A binder for this site on the DUF5318 domain-containing protein of Actinomycetota has two kinds of chemistry to satisfy. Aromatic and aliphatic side chains on the target's strands invite nonpolar packing, while the charged and polar groups beside them need partners if they are to give up their water. The binder here is a nanobody, numbered sequentially along its chain. All structures and outcomes that follow are computed, and none comes from a binding experiment.

Target sequence: MKLGLNAAIIGTSAGVDYRLAREATLQAWRGGELSREQVCDAQRELQRNAEFCGSETSRPCPVCERVDLVEVTYVFGPWLPKHGRCVTTAKEMARLAERKSASQGYVVEVCNECGWNHLTRSRAIGG

Starting nanobody: QVQLVESGGGLVQAGGSLRLSCAASGRTSEVKAMGWFRQAPGKERESVAAIPLLIGVTHYADSVKGRFTISRDNSKNTVYLQMNSLKPEDTAVYYCAASDDYDINITSGFVYWGQGTQVTVSS

Computed backbone of the complex, before any changes:
């Protein structure tokens, strides 16, 4: 499931890649422009969703280095919950992609130990 | 109730920079996104930039992309708007707004508003 969900997002369209923004944030933290509290600011709801709905990765947290990151996928759009749909399966993603209304999917990496979080990629879904 | 307090507005020459701040207080657990809107004299209020607080996706009006940057400090319940390469057409009252909805593509969800701060860009 973990790789399959991420592959489905990547494999269905060219998405937005947040690698440069992620590295800029980490450089700002390492350089002292951002505090640890500013980069480890995952809200409780995000960490809870990462715990219950997230896909494990093999990438260690870039801040605390104590645990591997978890990825969570959220889809926002018309006829979806205001807080977004936390999507856990490729089947659910495929169902959303069949809709006539366009939605936007976001994959977020989260550290459940220290609260680091950052977007990794996004793309339009459906439409 | 949520109170929003803006600061950082002022007069600046074209090409200059300003940084706006907006601190949220009160029932901040209800705040799911924050953003900046602006209204120039004789024009309708328009969205400038927004950021949902859960996942940090930034959104910008086309007219400000590449020049303005929205950021957040969740530990202070504060968002910032860094405005670079300012132009006279950026002159407006800038309003901080907060939404109870993580989907910032739905502008009607912005239900809390600050008093506004004037930004004036001289040529």

In the starting model, the binder's CDR2 lays L54, I55 and V57 on a largely nonpolar patch that includes target L46, Y74, F76 and Y106. CDR3 meets target E45, F76, K82 and H83, and framework R72 forms a salt bridge with target D41. Every change is made in the binder, on the current lead, which at first is this starting design.

## Round 1

L54H+D101S+D103L appears, in the model, to impair binding greatly. In the lead, L54 packs on target E45, L46 and Y74, D101 on K82, and D103 on F76. The variant has no reliable pose. A polar histidine may suit the leucine's surroundings poorly, but the three effects cannot be separated.

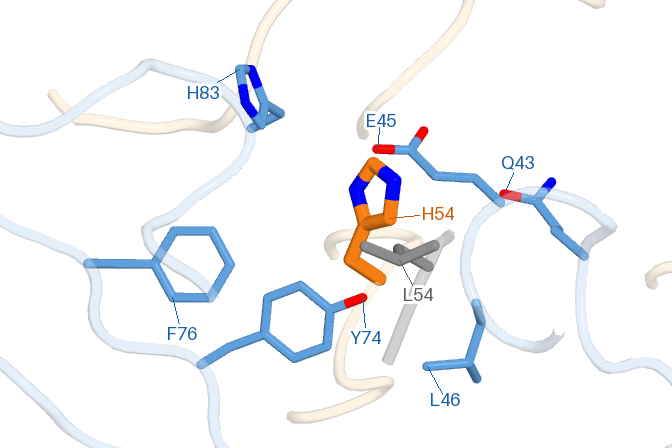
L54H laid onto the earlier pose near target E45, L46 and Y74, with the old side chain gray, the new one orange and target residues blue. Each close-up shows one of several predicted models, with close polar atoms joined by dashes; only those that persist from model to model count as bonds in the text.

## Round 2

When you put D101N into the binder, predicted affinity holds roughly steady, and the lead stays. The pose shifts, and asparagine only grazes target K82, where aspartate packed. This charge seems dispensable, perhaps because binder D100 supplies the salt bridge to that lysine.

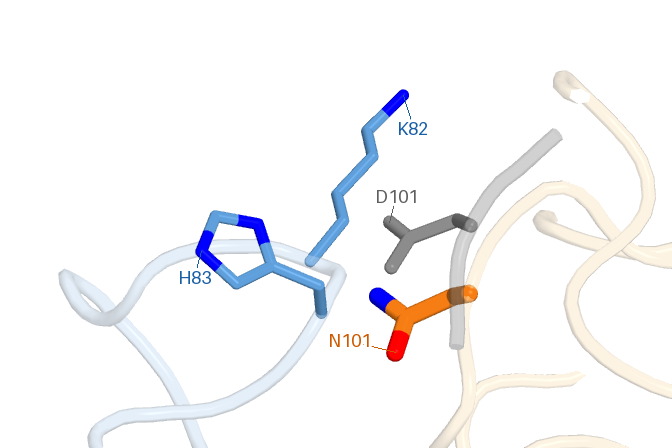
D101N beside target K82 and H83.

## Round 3

With Y102R, computed affinity decreases relative to the lead. This CDR3 tyrosine hydrogen-bonds to target E45, packs on F76 and H83, and pairs its backbone with that of K82. Arginine could in principle engage the glutamate, but no dependable pose emerges, suggesting that the aromatic ring matters.

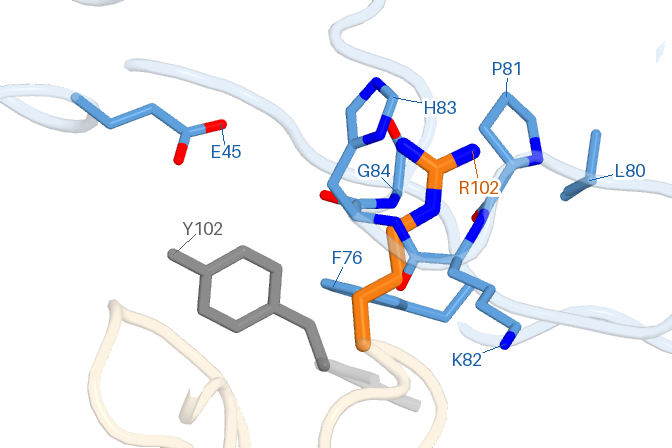
Y102R laid onto the earlier pose, among target E45, F76, K82 and H83.

## Round 4

L53F is predicted to impair binding. The CDR2 leucine only brushes target Q43, yet phenylalanine leaves the model unsure of the pose. So slight a contact explains little, though the larger ring may crowd the loop.

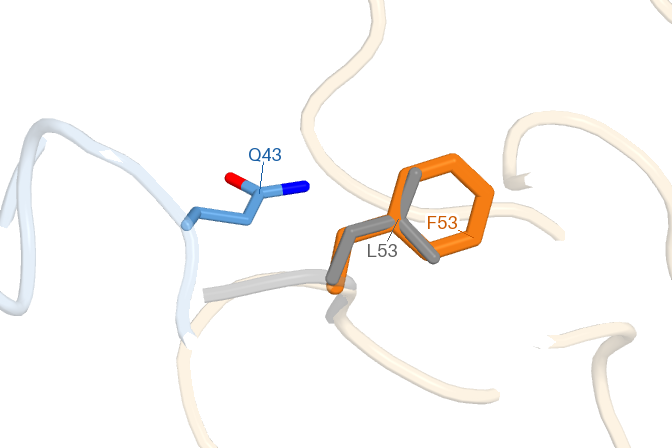
L53F near target Q43.

## Round 5

When you introduce I55M, modelled affinity falls. Isoleucine nestles among target Y74, F76, Y106 and V108, whereas the methionine variant cannot be placed with confidence. Both are nonpolar, so the patch probably favors isoleucine's compact, branched shape over a flexible chain.

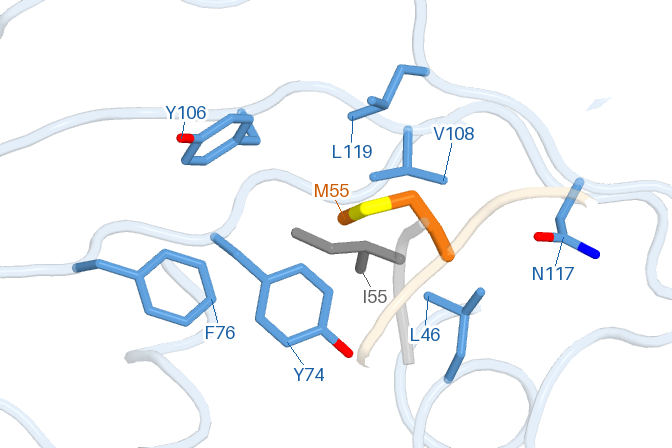
I55M among target Y74, F76, Y106 and V108.

## Round 6

With P52N, predicted affinity increases greatly, and the variant becomes the lead. Proline makes no steady target contact, and asparagine barely reaches target F76, too little to explain the gain. The pose shifts, so a plausible inference is that asparagine lets CDR2 seat its neighboring nonpolar residues better.

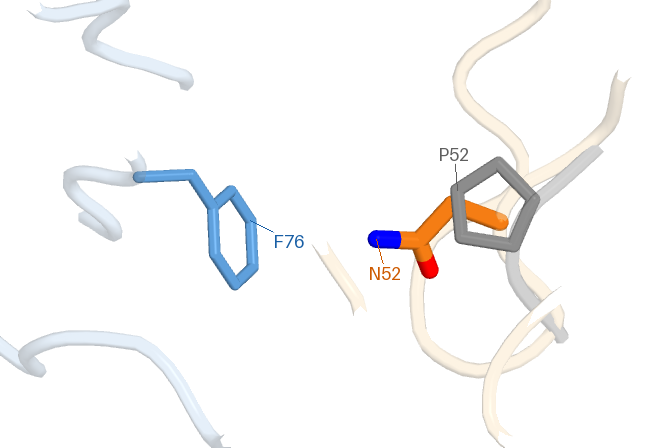
P52N near target F76.

## Round 7

L54R+D100N+Y102W appears, by computation, to impair binding severely, and no trustworthy pose results. The changes put a charge where L54 packs on target L46 and Y74, neutralize the salt-bridge partner of K82, and remove the hydroxyl that can bond to E45. Any of these could be costly.

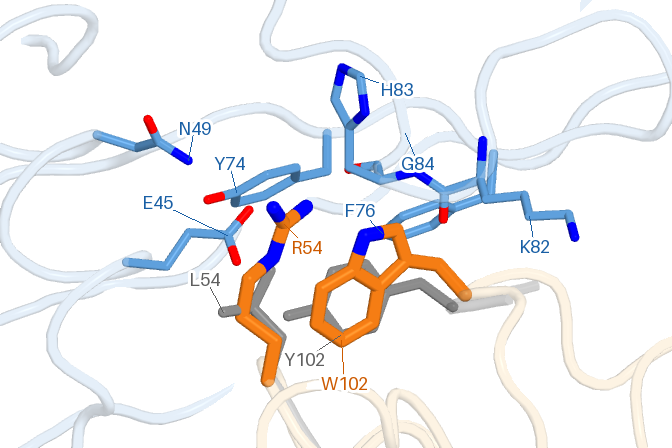
Y102W and L54R laid onto the earlier pose near target E45, Y74, F76 and H83.

## Round 8

When you put V111I into CDR3, predicted affinity rises, and the change is kept. Neither residue has steady contact with the target. Elsewhere, binder K32 now packs on target H83 and binder D103 on target G77, so the extra methylene may act indirectly, by adjusting how the loops sit.

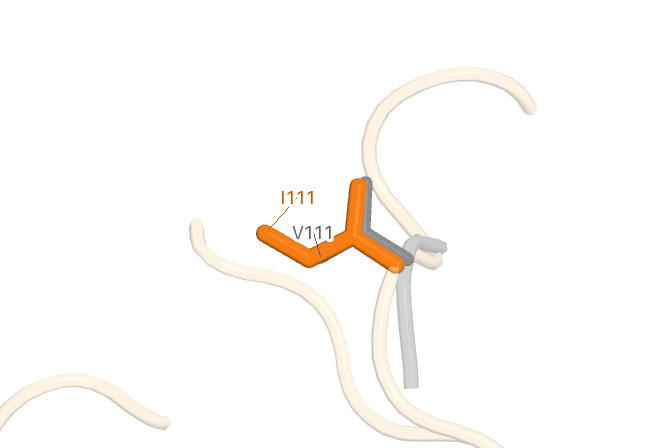
V111I, with no target residue close enough to be drawn.

## Round 9

With V57A+D101N+T107P, computed affinity increases, and all three pass into the new lead. Alanine keeps valine's contact with target Y106 but gives up L119. Residue 101 still packs on target K82, and residue 107 still has no steady contact. Proline may stiffen CDR3, but the contacts do not explain the gain. D101N was neutral alone in an earlier lead, and no single change can take the credit.

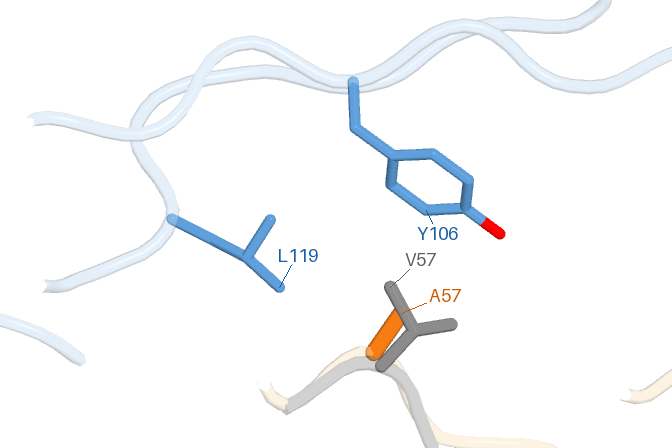
V57A beside target Y106 and L119.

## Round 10

L54I+N101T+I106F is predicted to impair binding markedly. Each new residue keeps its predecessor's partners: target E45, L46 and Y74 for position 54, K82 for 101, and P78 for 106. Elsewhere, binder R72 loses its salt bridge to target D41, and binder K32 and Y102 stop packing on H83 and E45, respectively. Altered side-chain shapes may therefore disturb the wider fit.

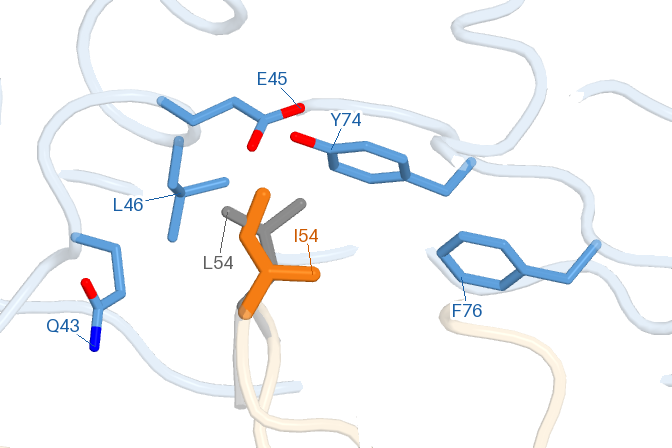
L54I beside target E45, L46 and Y74.

## Round 11

When you introduce L53G+I55L+A57K, modelled affinity falls steeply, and the pose becomes uncertain. Glycine can loosen CDR2, leucine reshapes the side chain lying on target Y74, F76, Y106, V108 and L119, and lysine brings a charge to where alanine met Y106. Their individual costs are unknown.

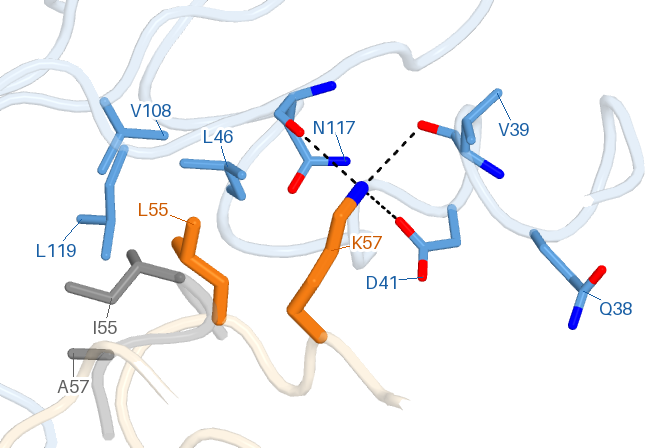
I55L and A57K near target L46, V108, N117 and L119.

## Round 12

With N105H, predicted affinity about matches that of the lead, which is retained. Histidine packs on target Q104, which the CDR3 asparagine hardly reaches. Added contact with a polar side chain may merely repay the cost of displacing water.

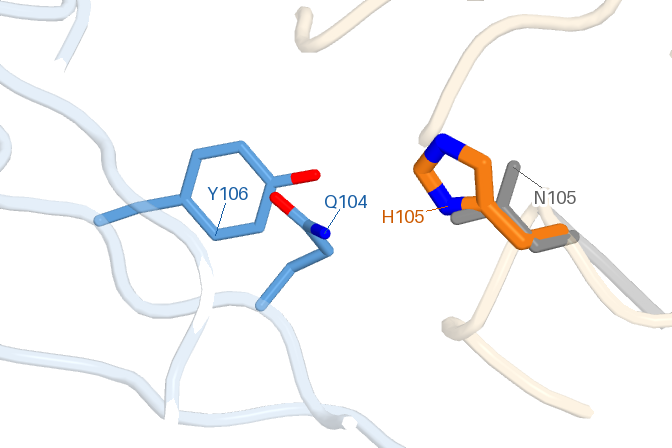
N105H near target Q104 and Y106.

## Round 13

N52I appears, in the model, to impair binding greatly. Both residues only skim target F76. Binder L54 and N74 gain packing on target Q43 and D41, but binder K32, D100 and Y102 lose packing on H83, K82 and E45, respectively. Since asparagine outperforms both proline and isoleucine, its polarity or backbone preferences probably help position the loops.

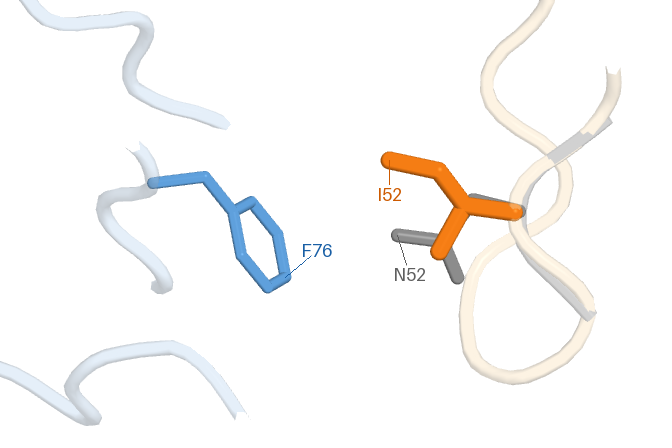
N52I near target F76.

## Round 14

When you put L53I into the binder, predicted affinity holds about level, and the lead stands. The faint touch on target Q43 persists. Binder D73 gains a hydrogen bond to target Q38, binder N74 trades packing on Q43 for D41, and binder K32 leaves H83. These exchanges seem to cancel, and position 53 accepts an isomer of leucine more readily than phenylalanine.

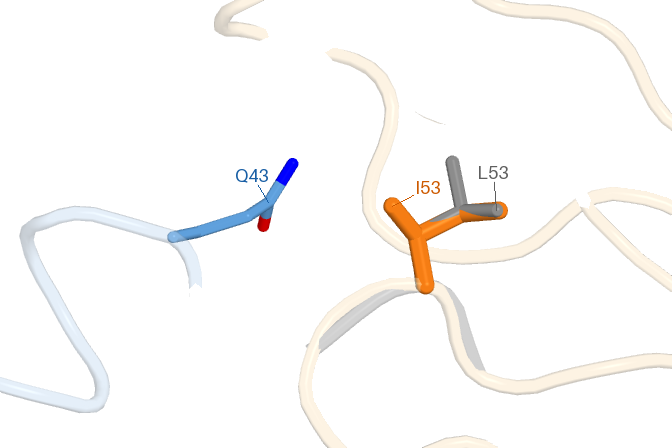
L53I near target Q43.

## Round 15

With N101R, computed affinity decreases. Arginine keeps the packing on target K82 and adds hydrogen bonds to the backbone of G77, P78 and L80, while the backbone of binder L53 bonds to target Q43. Immobilizing a long, positive side chain beside a lysine may cost more than these bonds return.

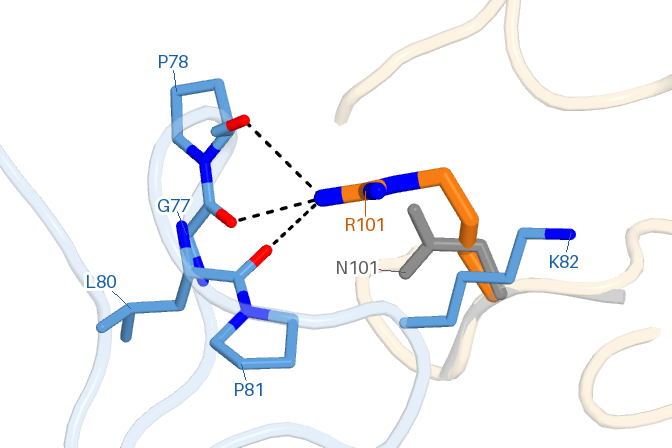
N101R beside target G77, P78, L80 and K82.

## Round 16

A57L is predicted to impair binding. Leucine keeps the contact with target Y106 and regains L119, which the original valine also touched. More contact again fails to help, and the result suggests that this CDR2 position has little room for bulk.

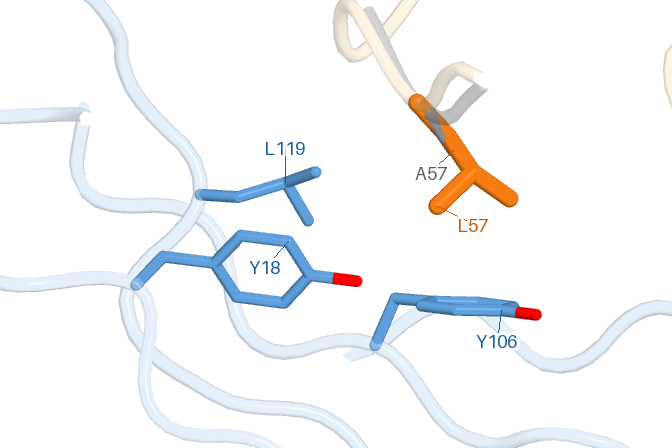
A57L near target Y18, Y106 and L119.

## Round 17

When you introduce N101L+Y102W+I106V, modelled affinity falls sharply. Leucine still packs on target K82. Tryptophan keeps F76 and H83 but loses tyrosine's hydrogen bonds to E45 and the K82 backbone, and valine falls short of P78. Binder K32, I55 and D100 also shed packing, although L53 gains a backbone bond to target Q43. The lost tyrosine bonds are a plausible cause, but not an isolated one.

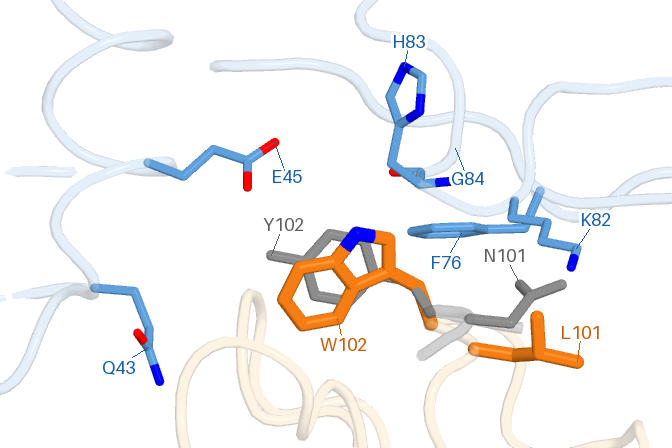
Y102W and N101L near target E45, F76, K82 and H83.

## Round 18

With S29D+K32Y+N101S, predicted affinity decreases. In CDR1, residue 29 still has no steady target contact, while tyrosine adds a hydrogen bond to the packing that lysine made on target H83. Serine keeps contact with K82. Target Q43 gains a bond from the binder's L53 backbone but loses packing from binder N74, and the salt bridge from binder R72 to target D41 disappears. Those losses may outweigh the gains.

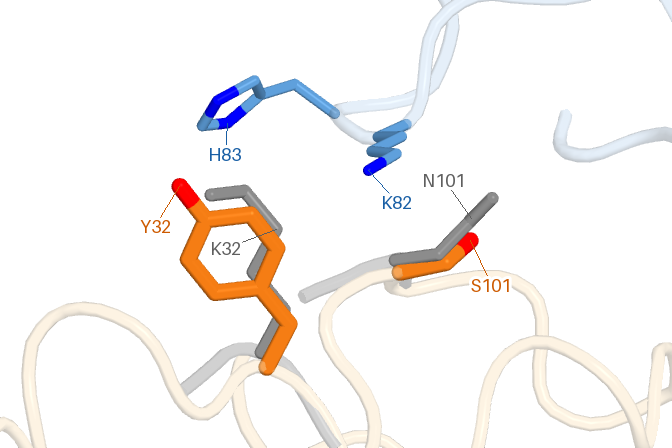
K32Y and N101S beside target K82 and H83.

## What the target asks of a binder

The best design is the lead from round 9, carrying P52N+V57A+D101N+T107P+V111I. It is predicted to bind far better than the starting nanobody, and its interface is modelled with confidence.

Final nanobody: QVQLVESGGGLVQAGGSLRLSCAASGRTSEVKAMGWFRQAPGKERESVAAINLLIGATHYADSVKGRFTISRDNSKNTVYLQMNSLKPEDTAVYYCAASDNYDINIPSGFIYWGQGTQVTVSS

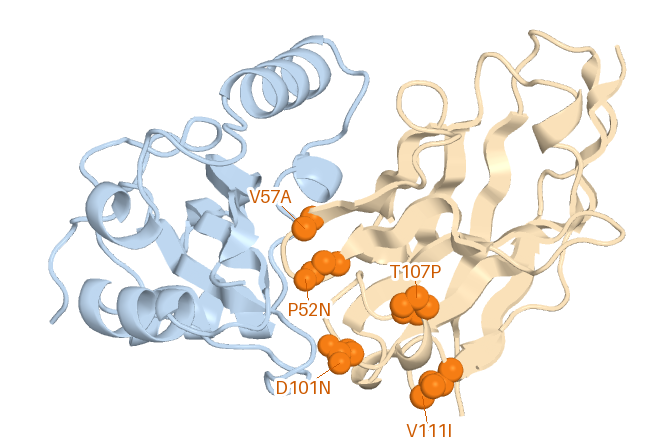
The whole final complex, with the target pale blue, the binder pale orange and side chains that differ from the start as orange spheres.

The predictions favor branched nonpolar side chains at binder positions 54 and 55, specifically leucine against target L46 and Y74 and isoleucine on the patch around F76 and Y106, with a small residue at 57. Tyrosine suits position 102, offering a ring to target F76 and H83 and a hydrogen bond to E45. The best model also retains salt bridges from binder D100 to target K82 and from R72 to D41, though neither is tested alone. Position 101 accepts aspartate or asparagine.

Residues with little or no target contact matter too: the predictions favor asparagine at 52 and isoleucine at 111, probably for their effects on the loops. They disfavor proline or isoleucine at 52, phenylalanine at 53, methionine at 55, leucine at 57, and arginine at 101 or 102. On this surface, a new contact is expected to help only if the rest of the fit is preserved.